Mutating a minibinder against the chaperone Skp

The target was the bacterial molecular chaperone Skp.

Target sequence: MRKEVVRLDLKKLILGLAMLATWPAAFGADVKIGYVNAVKVIEEAPQAAAALKKLEAEFGPRDRKLVELQGRIKHIEEDLQKNALVVKDTERRAREQELNSLKRDLRRATQEFREDYNLRRNEELASLQKLVQRAIAELAKQEAYDLVLNEGVLYAGPRTDITEKVLRKLGKKAAP

Starting binder sequence: SDEDTREALKYFFAFNRELDALLAAGEDDDGGGEMTDEEFEEFLEIEPIPRGAFSLIRRAEAAQ

The two are predicted to dock like this:
């Protein structure tokens, strides 16, 4: 009587544990996590080179004009220093007036130039960042990543690190 | 060439980091002060654009 009661209670206990052990695998589904070095993607993307080419075409000619103006100012300063005793007072005053006018022009043009470059650079970098974010999201969806981390990662193995995959998606040629 | 392009981008992003640091350091002064002649001369000594990067990217483009 006592052994049969214990056996029945044990069978119910074992059945209860077996039901707990058959918990659906859906509650323990795997999570696919990726890592991307977004800074490396931005800096090595072919589209970064395109942005730099665009800024050079836009600002290169203006910079060369400013360098020419700086050269004129230096030339006038050197001429005034070398020829101070042999030049008429009227000519010297005219050259000094030209020098002061060129210095004011350079100050104004340099400040405007820096502001314009900074604005255009920020626009190009923002566009590049959006392009990279889009490429990461597209790759993550295509390969069924649940999460992609950018920072605070101490280790990412070859299957987790998608940085080079994102770069190839953006058109970077494979390294030799 | 691919080497010129790679070096140009390296200078470009290095320049951008330095420029951002300089602008952050000068933001307190932006609040309403005018530049002295000494501050303007220091301003002119700061390269306004990444000239090295521009030269390299032009050279890379010419080789294509």
């Amino acid at each position: 009587m006592r052994k049969e009661v214990v056996r029945l209670d044990l069978k119910k206990l074992i059945l209860g544990l077996a039901m707990l052990a058959t918990w659906p695998a859906a509650f323990g589904a795997d999570v696919k996590i990726g890592y991307v070095n977004a800074v490396k993607v931005i800096e090595e993307a072919p589209q970064a080179a395109a942005a730099l080419k665009k800024l050079e075409a836009e600002f290169g000619p203006r910079d060369r004009k400013l360098v020419e103006l700086q050269g004129r100012i230096k030339h006038i300063e050197e001429d005034l220093q070398k020829n101070a005793l042999v030049v008429k007072d009227t000519e010297r005053r005219a050259r000094e007036q030209e020098l002061n006018s060129l210095k004011r022009d350079l100050r104004r043009a340099t400040q405007e130039f820096r502001e314009d470059y900074n604005l255009r650079r920020n626009e190009e970098l923002a566009s590049l960042q959006k392009l990279v974010q889009r490429a990461i999201a597209e790759l993550a969806k295509q390969e069924a990543y649940d999460l992609v981390l950018n920072e605070g990662v101490l280790y990412a193995g070859p299957r987790t690190d998608i940085t080079e995959k994102v770069l190839r998606k953006l058109g970077k040629k494979a390294a030799p | 060439s691919d080497e010129d392009t790679r070096e140009a981008l390296k200078y470009f992003f290095a320049f951008n980091r330095e420029l951002d640091a300089l602008l952050a350091a000068g933001e307190d002064d932006d609040g309403g002060g005018e530049m002295t002649d000494e501050e303007f001369e220091e301003f002119l000594e700061i390269e306004p654009i990444p000239r090295g990067a521009f030269s390299l990217i032009r050279r890379a483009e010419a080789a294509q």

Every structure and every shift in binding described here came from computation, with nothing measured.

The first variant, L19Q/F40L/F54V, sharply lowered predicted affinity and had no reliable docked structure. The binder's Phe54, in its second helix, had lain against target Leu52, Leu55, Glu56, Phe59 and Gly60, while its Leu19 and Phe40 had made little contact. Valine probably could not cover that broad patch, though the three effects could not be separated. The starting binder remained the working design.

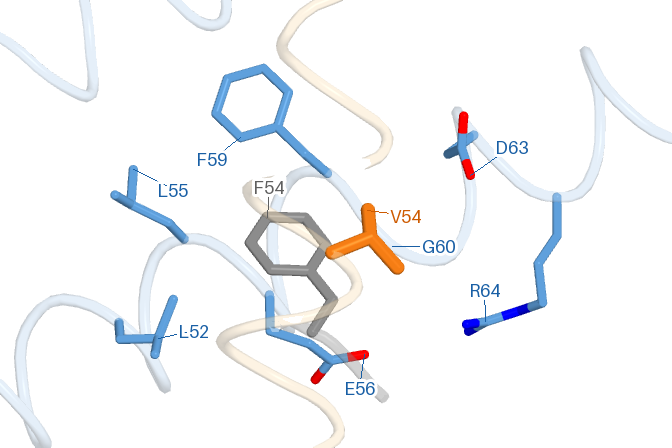
F54V overlaid on the earlier pose near target Leu52, Leu55, Glu56 and Phe59, with the old side chain gray, the new one orange and target residues blue. These views use one predicted model apiece and draw its polar contacts as dashes; the discussion ignores those that don't recur across predictions.

L19R was predicted to destabilize the complex severely, leaving its arrangement uncertain. Leu19, in the binder's first helix, had only grazed target Tyr117, Asn118 and Arg121. Arginine may have brought an unwelcome positive charge near Arg121, or disturbed the binder's own packing.

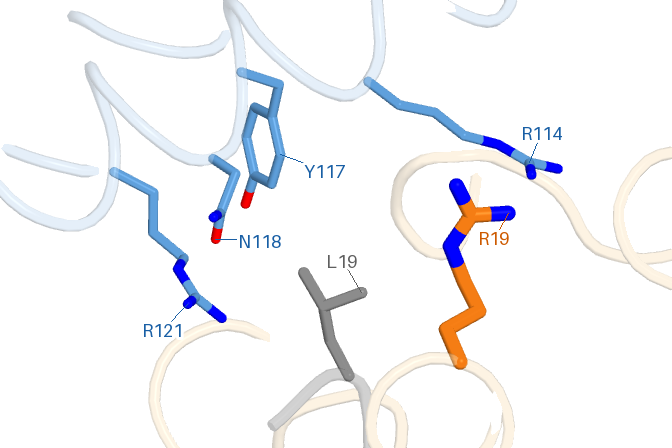
L19R overlaid on the earlier pose beside target Arg114, Tyr117, Asn118 and Arg121.

With L9M/F12A/F13Y, the modelled interface deteriorated greatly, and no dependable pose emerged. In the first helix, Leu9 had touched target Ala48, Ala49 and Leu52; Phe12 had met Leu52, Leu55, Arg121 and Leu125; and Phe13 had covered Ile42, Glu43 and Ala48. Losing the Phe12 ring from this largely hydrophobic surface was one plausible cause.

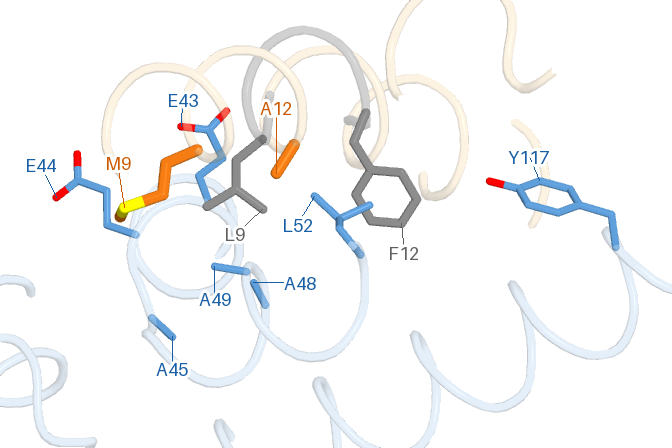
L9M and F12A near target Ala48, Ala49 and Leu52.

Predicted affinity increased with E27A/F40Y/E47L, which became the working design. None of the original residues had held steady contact with Skp. Now, in the second helix, Tyr40 rested against target Arg107 and Thr110 and Leu47 against Phe113, while Ala27 in the loop stayed clear. Leucine should suit an aromatic neighbor better than glutamate does, but no mutation could be credited alone. Elsewhere, binder Asn16 gained a hydrogen bond to target Tyr117, and binder Phe12 lost touch with Arg121 and Leu125.

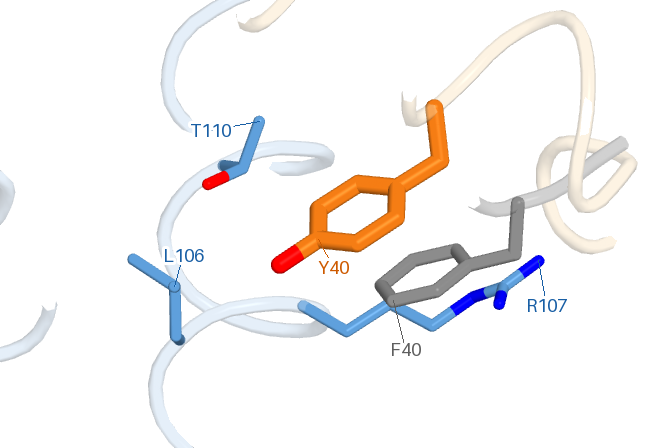
F40Y beside target Leu106, Arg107 and Thr110.

F12D/Y40F/R51L made the modelled interaction far weaker, with no trustworthy placement of the binder. Aspartate put a charge where binder Phe12 had met target Leu52 and Leu55. Leucine could not reproduce the salt bridge from binder Arg51 to target Asp63. Either seemed likelier to matter than removing the hydroxyl from binder Tyr40.

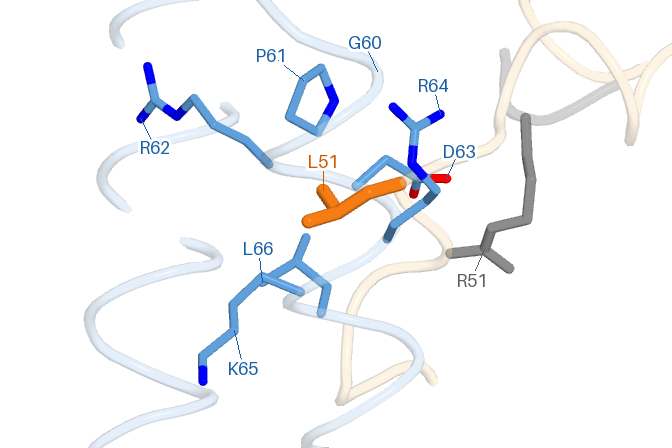
R51L overlaid on the earlier pose near target Asp63 and Arg64.

The modelled interface improved with P50L. The binder's Pro50 had no consistent partner in the working design, whereas Leu50 nestled against target Phe113 and Tyr117. The gain may have come from this hydrophobic contact, from removing a proline that strained the second helix, or both. This variant became the working design.

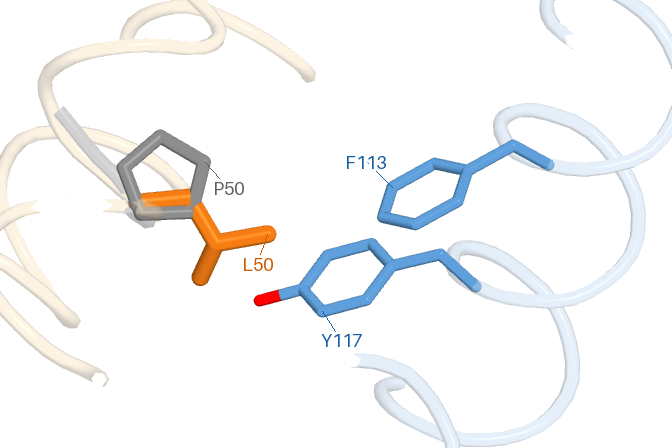
P50L next to target Phe113 and Tyr117.

G33D/T36D/E39G left predicted affinity about the same and was not kept. In the binder's loop, position 33 lost its backbone hydrogen bond to target Gln111, while position 36 kept one to Arg107, a bond that needs no particular side chain. Binder Glu39 had only brushed target Arg114, so glycine probably gave up little.

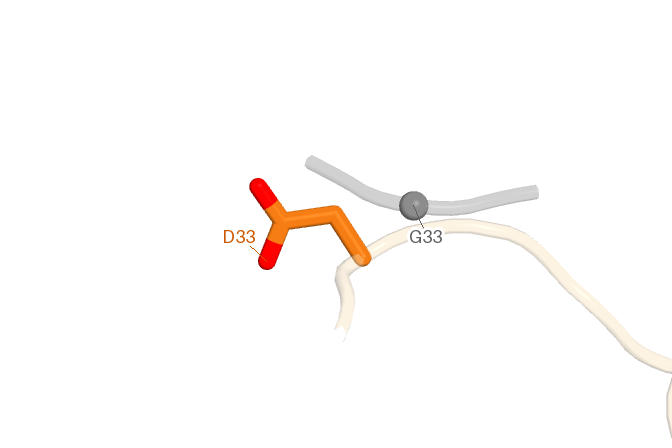
G33D, with no target residue near enough to be drawn.

Predicted affinity was much lower for L9T/L23W/A53F. The smaller Thr9 still touched target Ala48 and Ala49 but no longer reached Leu52. Binder Ala53 had also met Leu52, yet phenylalanine there found no steady partner. Trp23, in the first helix, lay against target Asn118 where leucine had met Arg114. Poorer coverage of Leu52 may have contributed, along with binder Phe13 losing target Ile42 and Leu125.

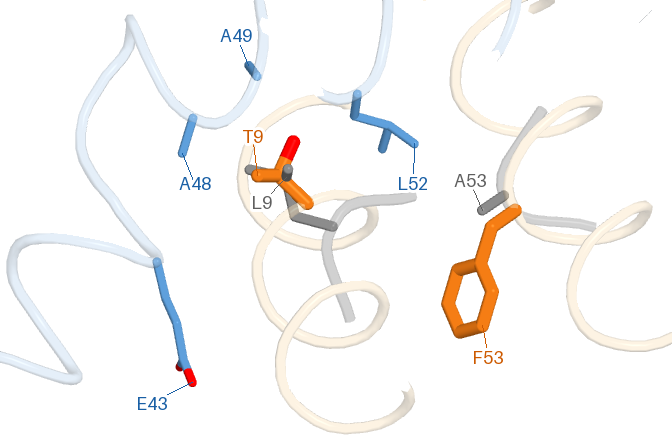
L9T and A53F around target Ala48, Ala49 and Leu52.

The modelled interaction was essentially unchanged by G33D/E34D/Y40F, and the working design stood. This time binder Asp33 kept the backbone hydrogen bond to target Gln111, which Asp34 skimmed just as glutamate had. The ring of binder Phe40 stayed on target Arg107 and Thr110 and also reached Leu106.

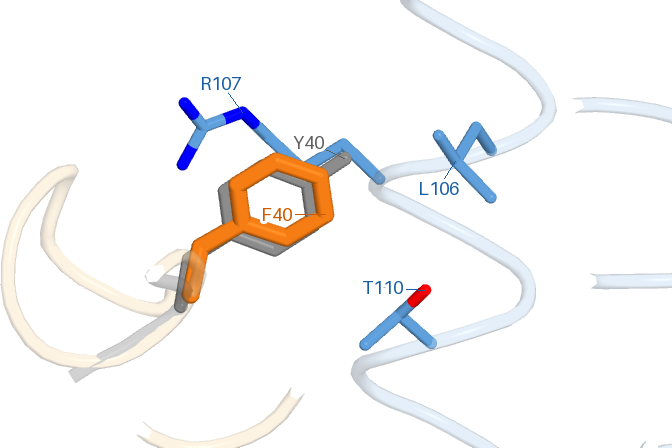
Y40F among target Leu106, Arg107 and Thr110.

E34S made no appreciable difference to predicted affinity and was set aside. Both side chains at this loop position sat at the fringe of target Gln111, suggesting that the charge did little for the interface.

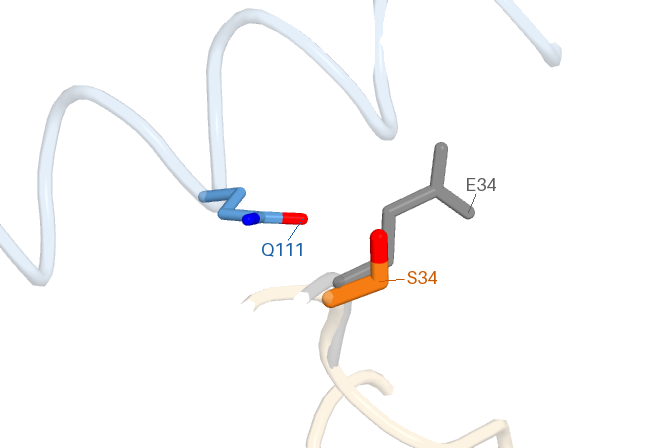
E34S near target Gln111.

With L19F, the modelled interface neither improved nor deteriorated, so leucine stayed. Binder Leu19 by now lay against target Arg114 and Tyr117. Phenylalanine added Asn118 and Arg121, but binder Asn16 lost its backbone hydrogen bond to Arg121 and binder Leu23 lost Arg114. Given the earlier glutamine and arginine variants, the position seemed to prefer a hydrophobic residue, with no reward for extra bulk.

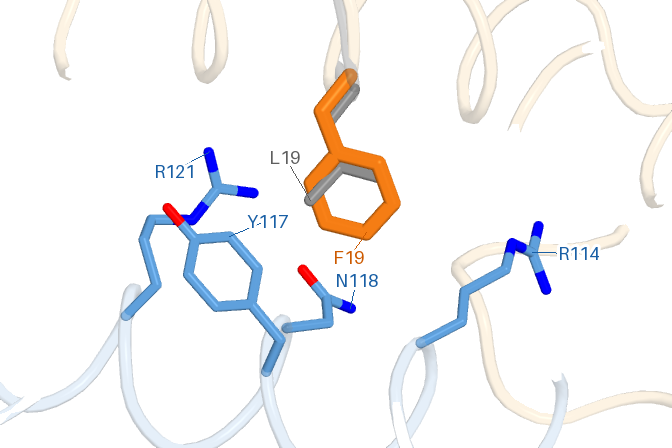
L19F beside target Arg114, Tyr117, Asn118 and Arg121.

Predicted affinity held level with N16S/E34L/L50V, which was not adopted. Binder Ser16 kept its contacts with target Arg121 but lacked asparagine's hydrogen bond to Tyr117, and Leu34 remained peripheral. Binder Val50 touched target Tyr117 without reaching Phe113. Perhaps replacing proline had mattered more than that reach, although binder Phe12 regained target Arg121 and Leu125 and may have compensated.

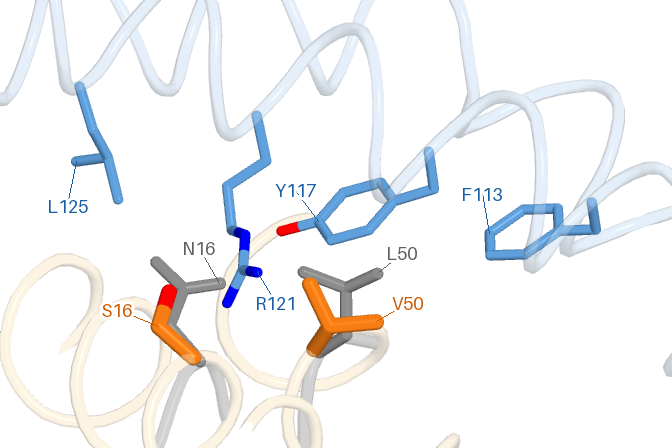
N16S and L50V near target Phe113, Tyr117, Arg121 and Leu125.

M35E was predicted neither to stabilize nor to destabilize the complex, and methionine was retained. Met35, in the binder's loop, had touched target Thr110, Gln111 and Arg114, with backbone hydrogen bonds to Arg107 and Gln111. Glutamate formed salt bridges with both arginines but gave up the Thr110 contact and the bond to Gln111. Binder Leu19 and Leu23 also lost Arg114, so the gains and losses may have cancelled.

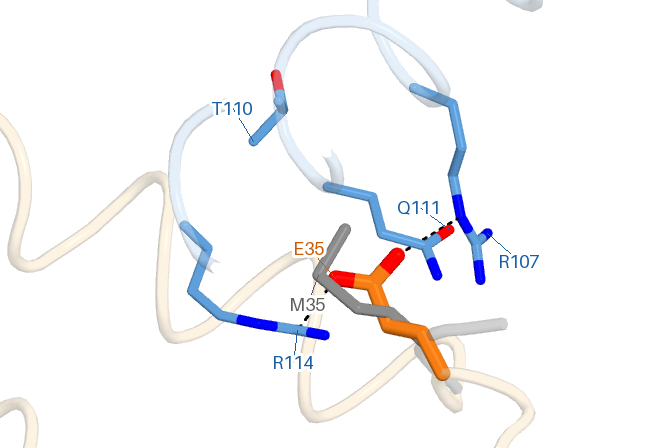
M35E among target Arg107, Thr110, Gln111 and Arg114.

Y40F alone left the modelled interaction about as strong as before, and tyrosine stayed. Phenylalanine again kept target Arg107 and Thr110 and added Leu106. The hydroxyl thus looked dispensable, which pointed toward the other two mutations as the source of the earlier gain from E27A/F40Y/E47L.

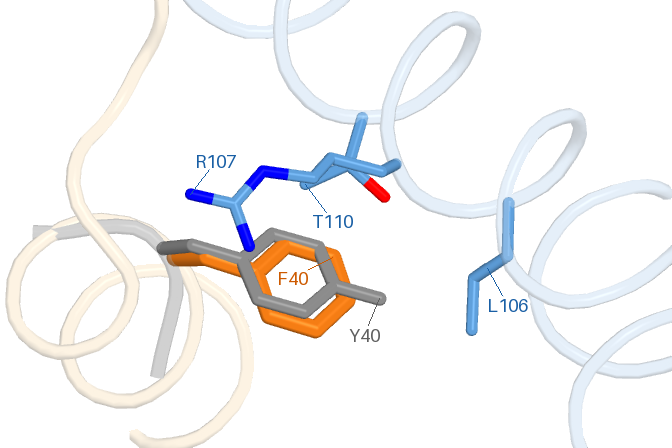
Y40F against target Leu106, Arg107 and Thr110.

For E39R/F43T/L47M, predicted affinity barely moved, and the working design was unchanged. Binder Phe43 had spanned target Thr110, Phe113 and Arg114; threonine lost Phe113 but hydrogen-bonded to Arg114, possibly a fair exchange. Binder Met47 preserved leucine's hydrophobic contact with Phe113, while Arg39, like the glutamate before it, hardly reached the target.

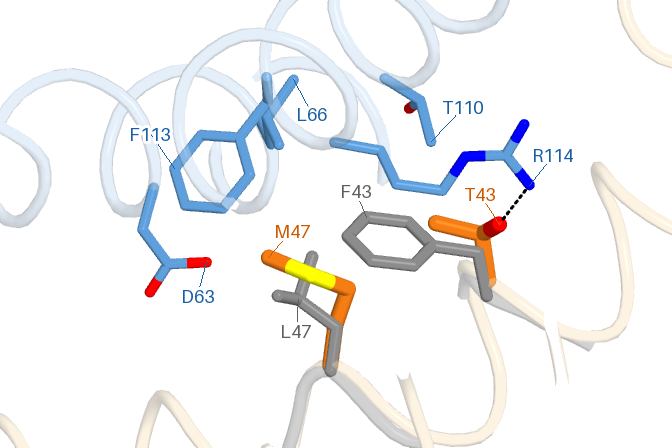
F43T and L47M near target Thr110, Phe113 and Arg114.

R51H gave a modelled interface of much the same quality and was not carried forward. Histidine replaced the salt bridge to target Asp63 with a hydrogen bond and kept the contact with Val67. A polar partner for Asp63 appeared sufficient, even without a full charge.

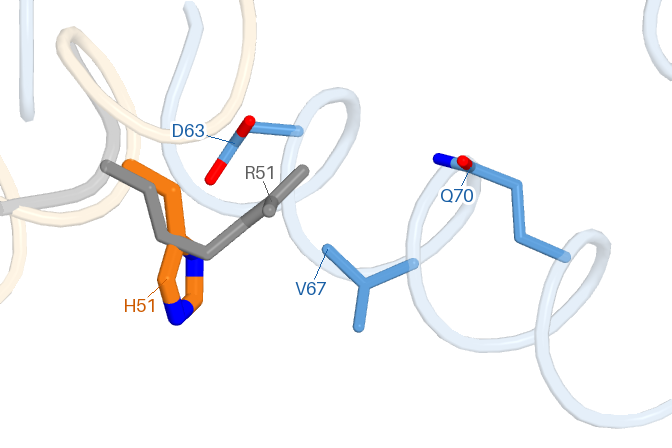
R51H beside target Asp63, Val67 and Gln70.

Predicted affinity decreased steeply with F13N/N16V/D20E. Binder Phe13 had covered target Ile42, Glu43, Ala48 and Leu125, whereas asparagine merely grazed Glu43. Binder Val16 still touched target Arg121 but lost the hydrogen bonds to it and to Tyr117, while Glu20 preserved aspartate's salt bridge to Arg121. The missing aromatic ring was the likeliest cause, though it was not tested alone.

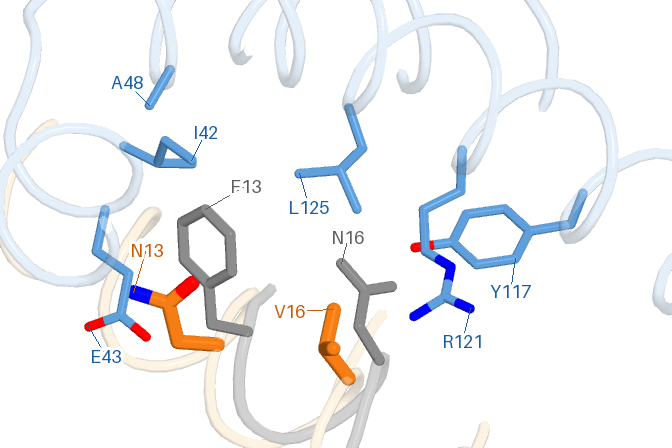
F13N and N16V near target Ile42, Glu43, Ala48, Tyr117, Arg121 and Leu125.

The best design overall therefore carried E27A/F40Y/E47L/P50L. Its interface was confidently modelled, and its predicted affinity was far higher than that of the starting binder.

Final binder sequence: SDEDTREALKYFFAFNRELDALLAAGADDDGGGEMTDEEYEEFLEILPILRGAFSLIRRAEAAQ

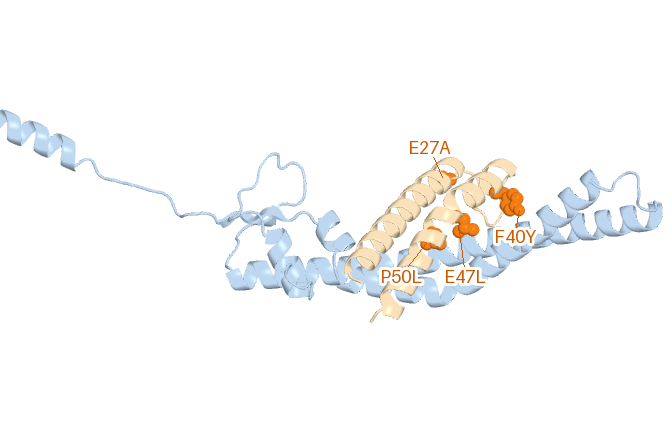
The whole final complex, with the target pale blue, the binder pale orange and the side chains that differ from the start as orange spheres.

The predictions favored hydrophobic cover for Skp's helices. Binder Leu9, Phe12, Phe13 and Phe54 supplied it around target Ile42, Ala48, Leu52, Leu55 and Phe59, and every variant that shrank one of them or made it polar fared badly, though always alongside other mutations. Around target Phe113 and Tyr117, the models favored nonpolar side chains at binder positions 19, 47 and 50. Arginine at 19 and proline at 50 were best avoided, and probably glutamate at 47 too.

Polar partners completed the modelled interface: an acid at binder position 20 for target Arg121, a hydrogen-bonding residue at 16, and arginine or histidine at 51 for target Asp63. Either aromatic residue served at binder position 40, and loop positions 33 to 36 tolerated varied side chains. Additional salt bridges or contacts brought no predicted benefit where they came at the expense of existing ones.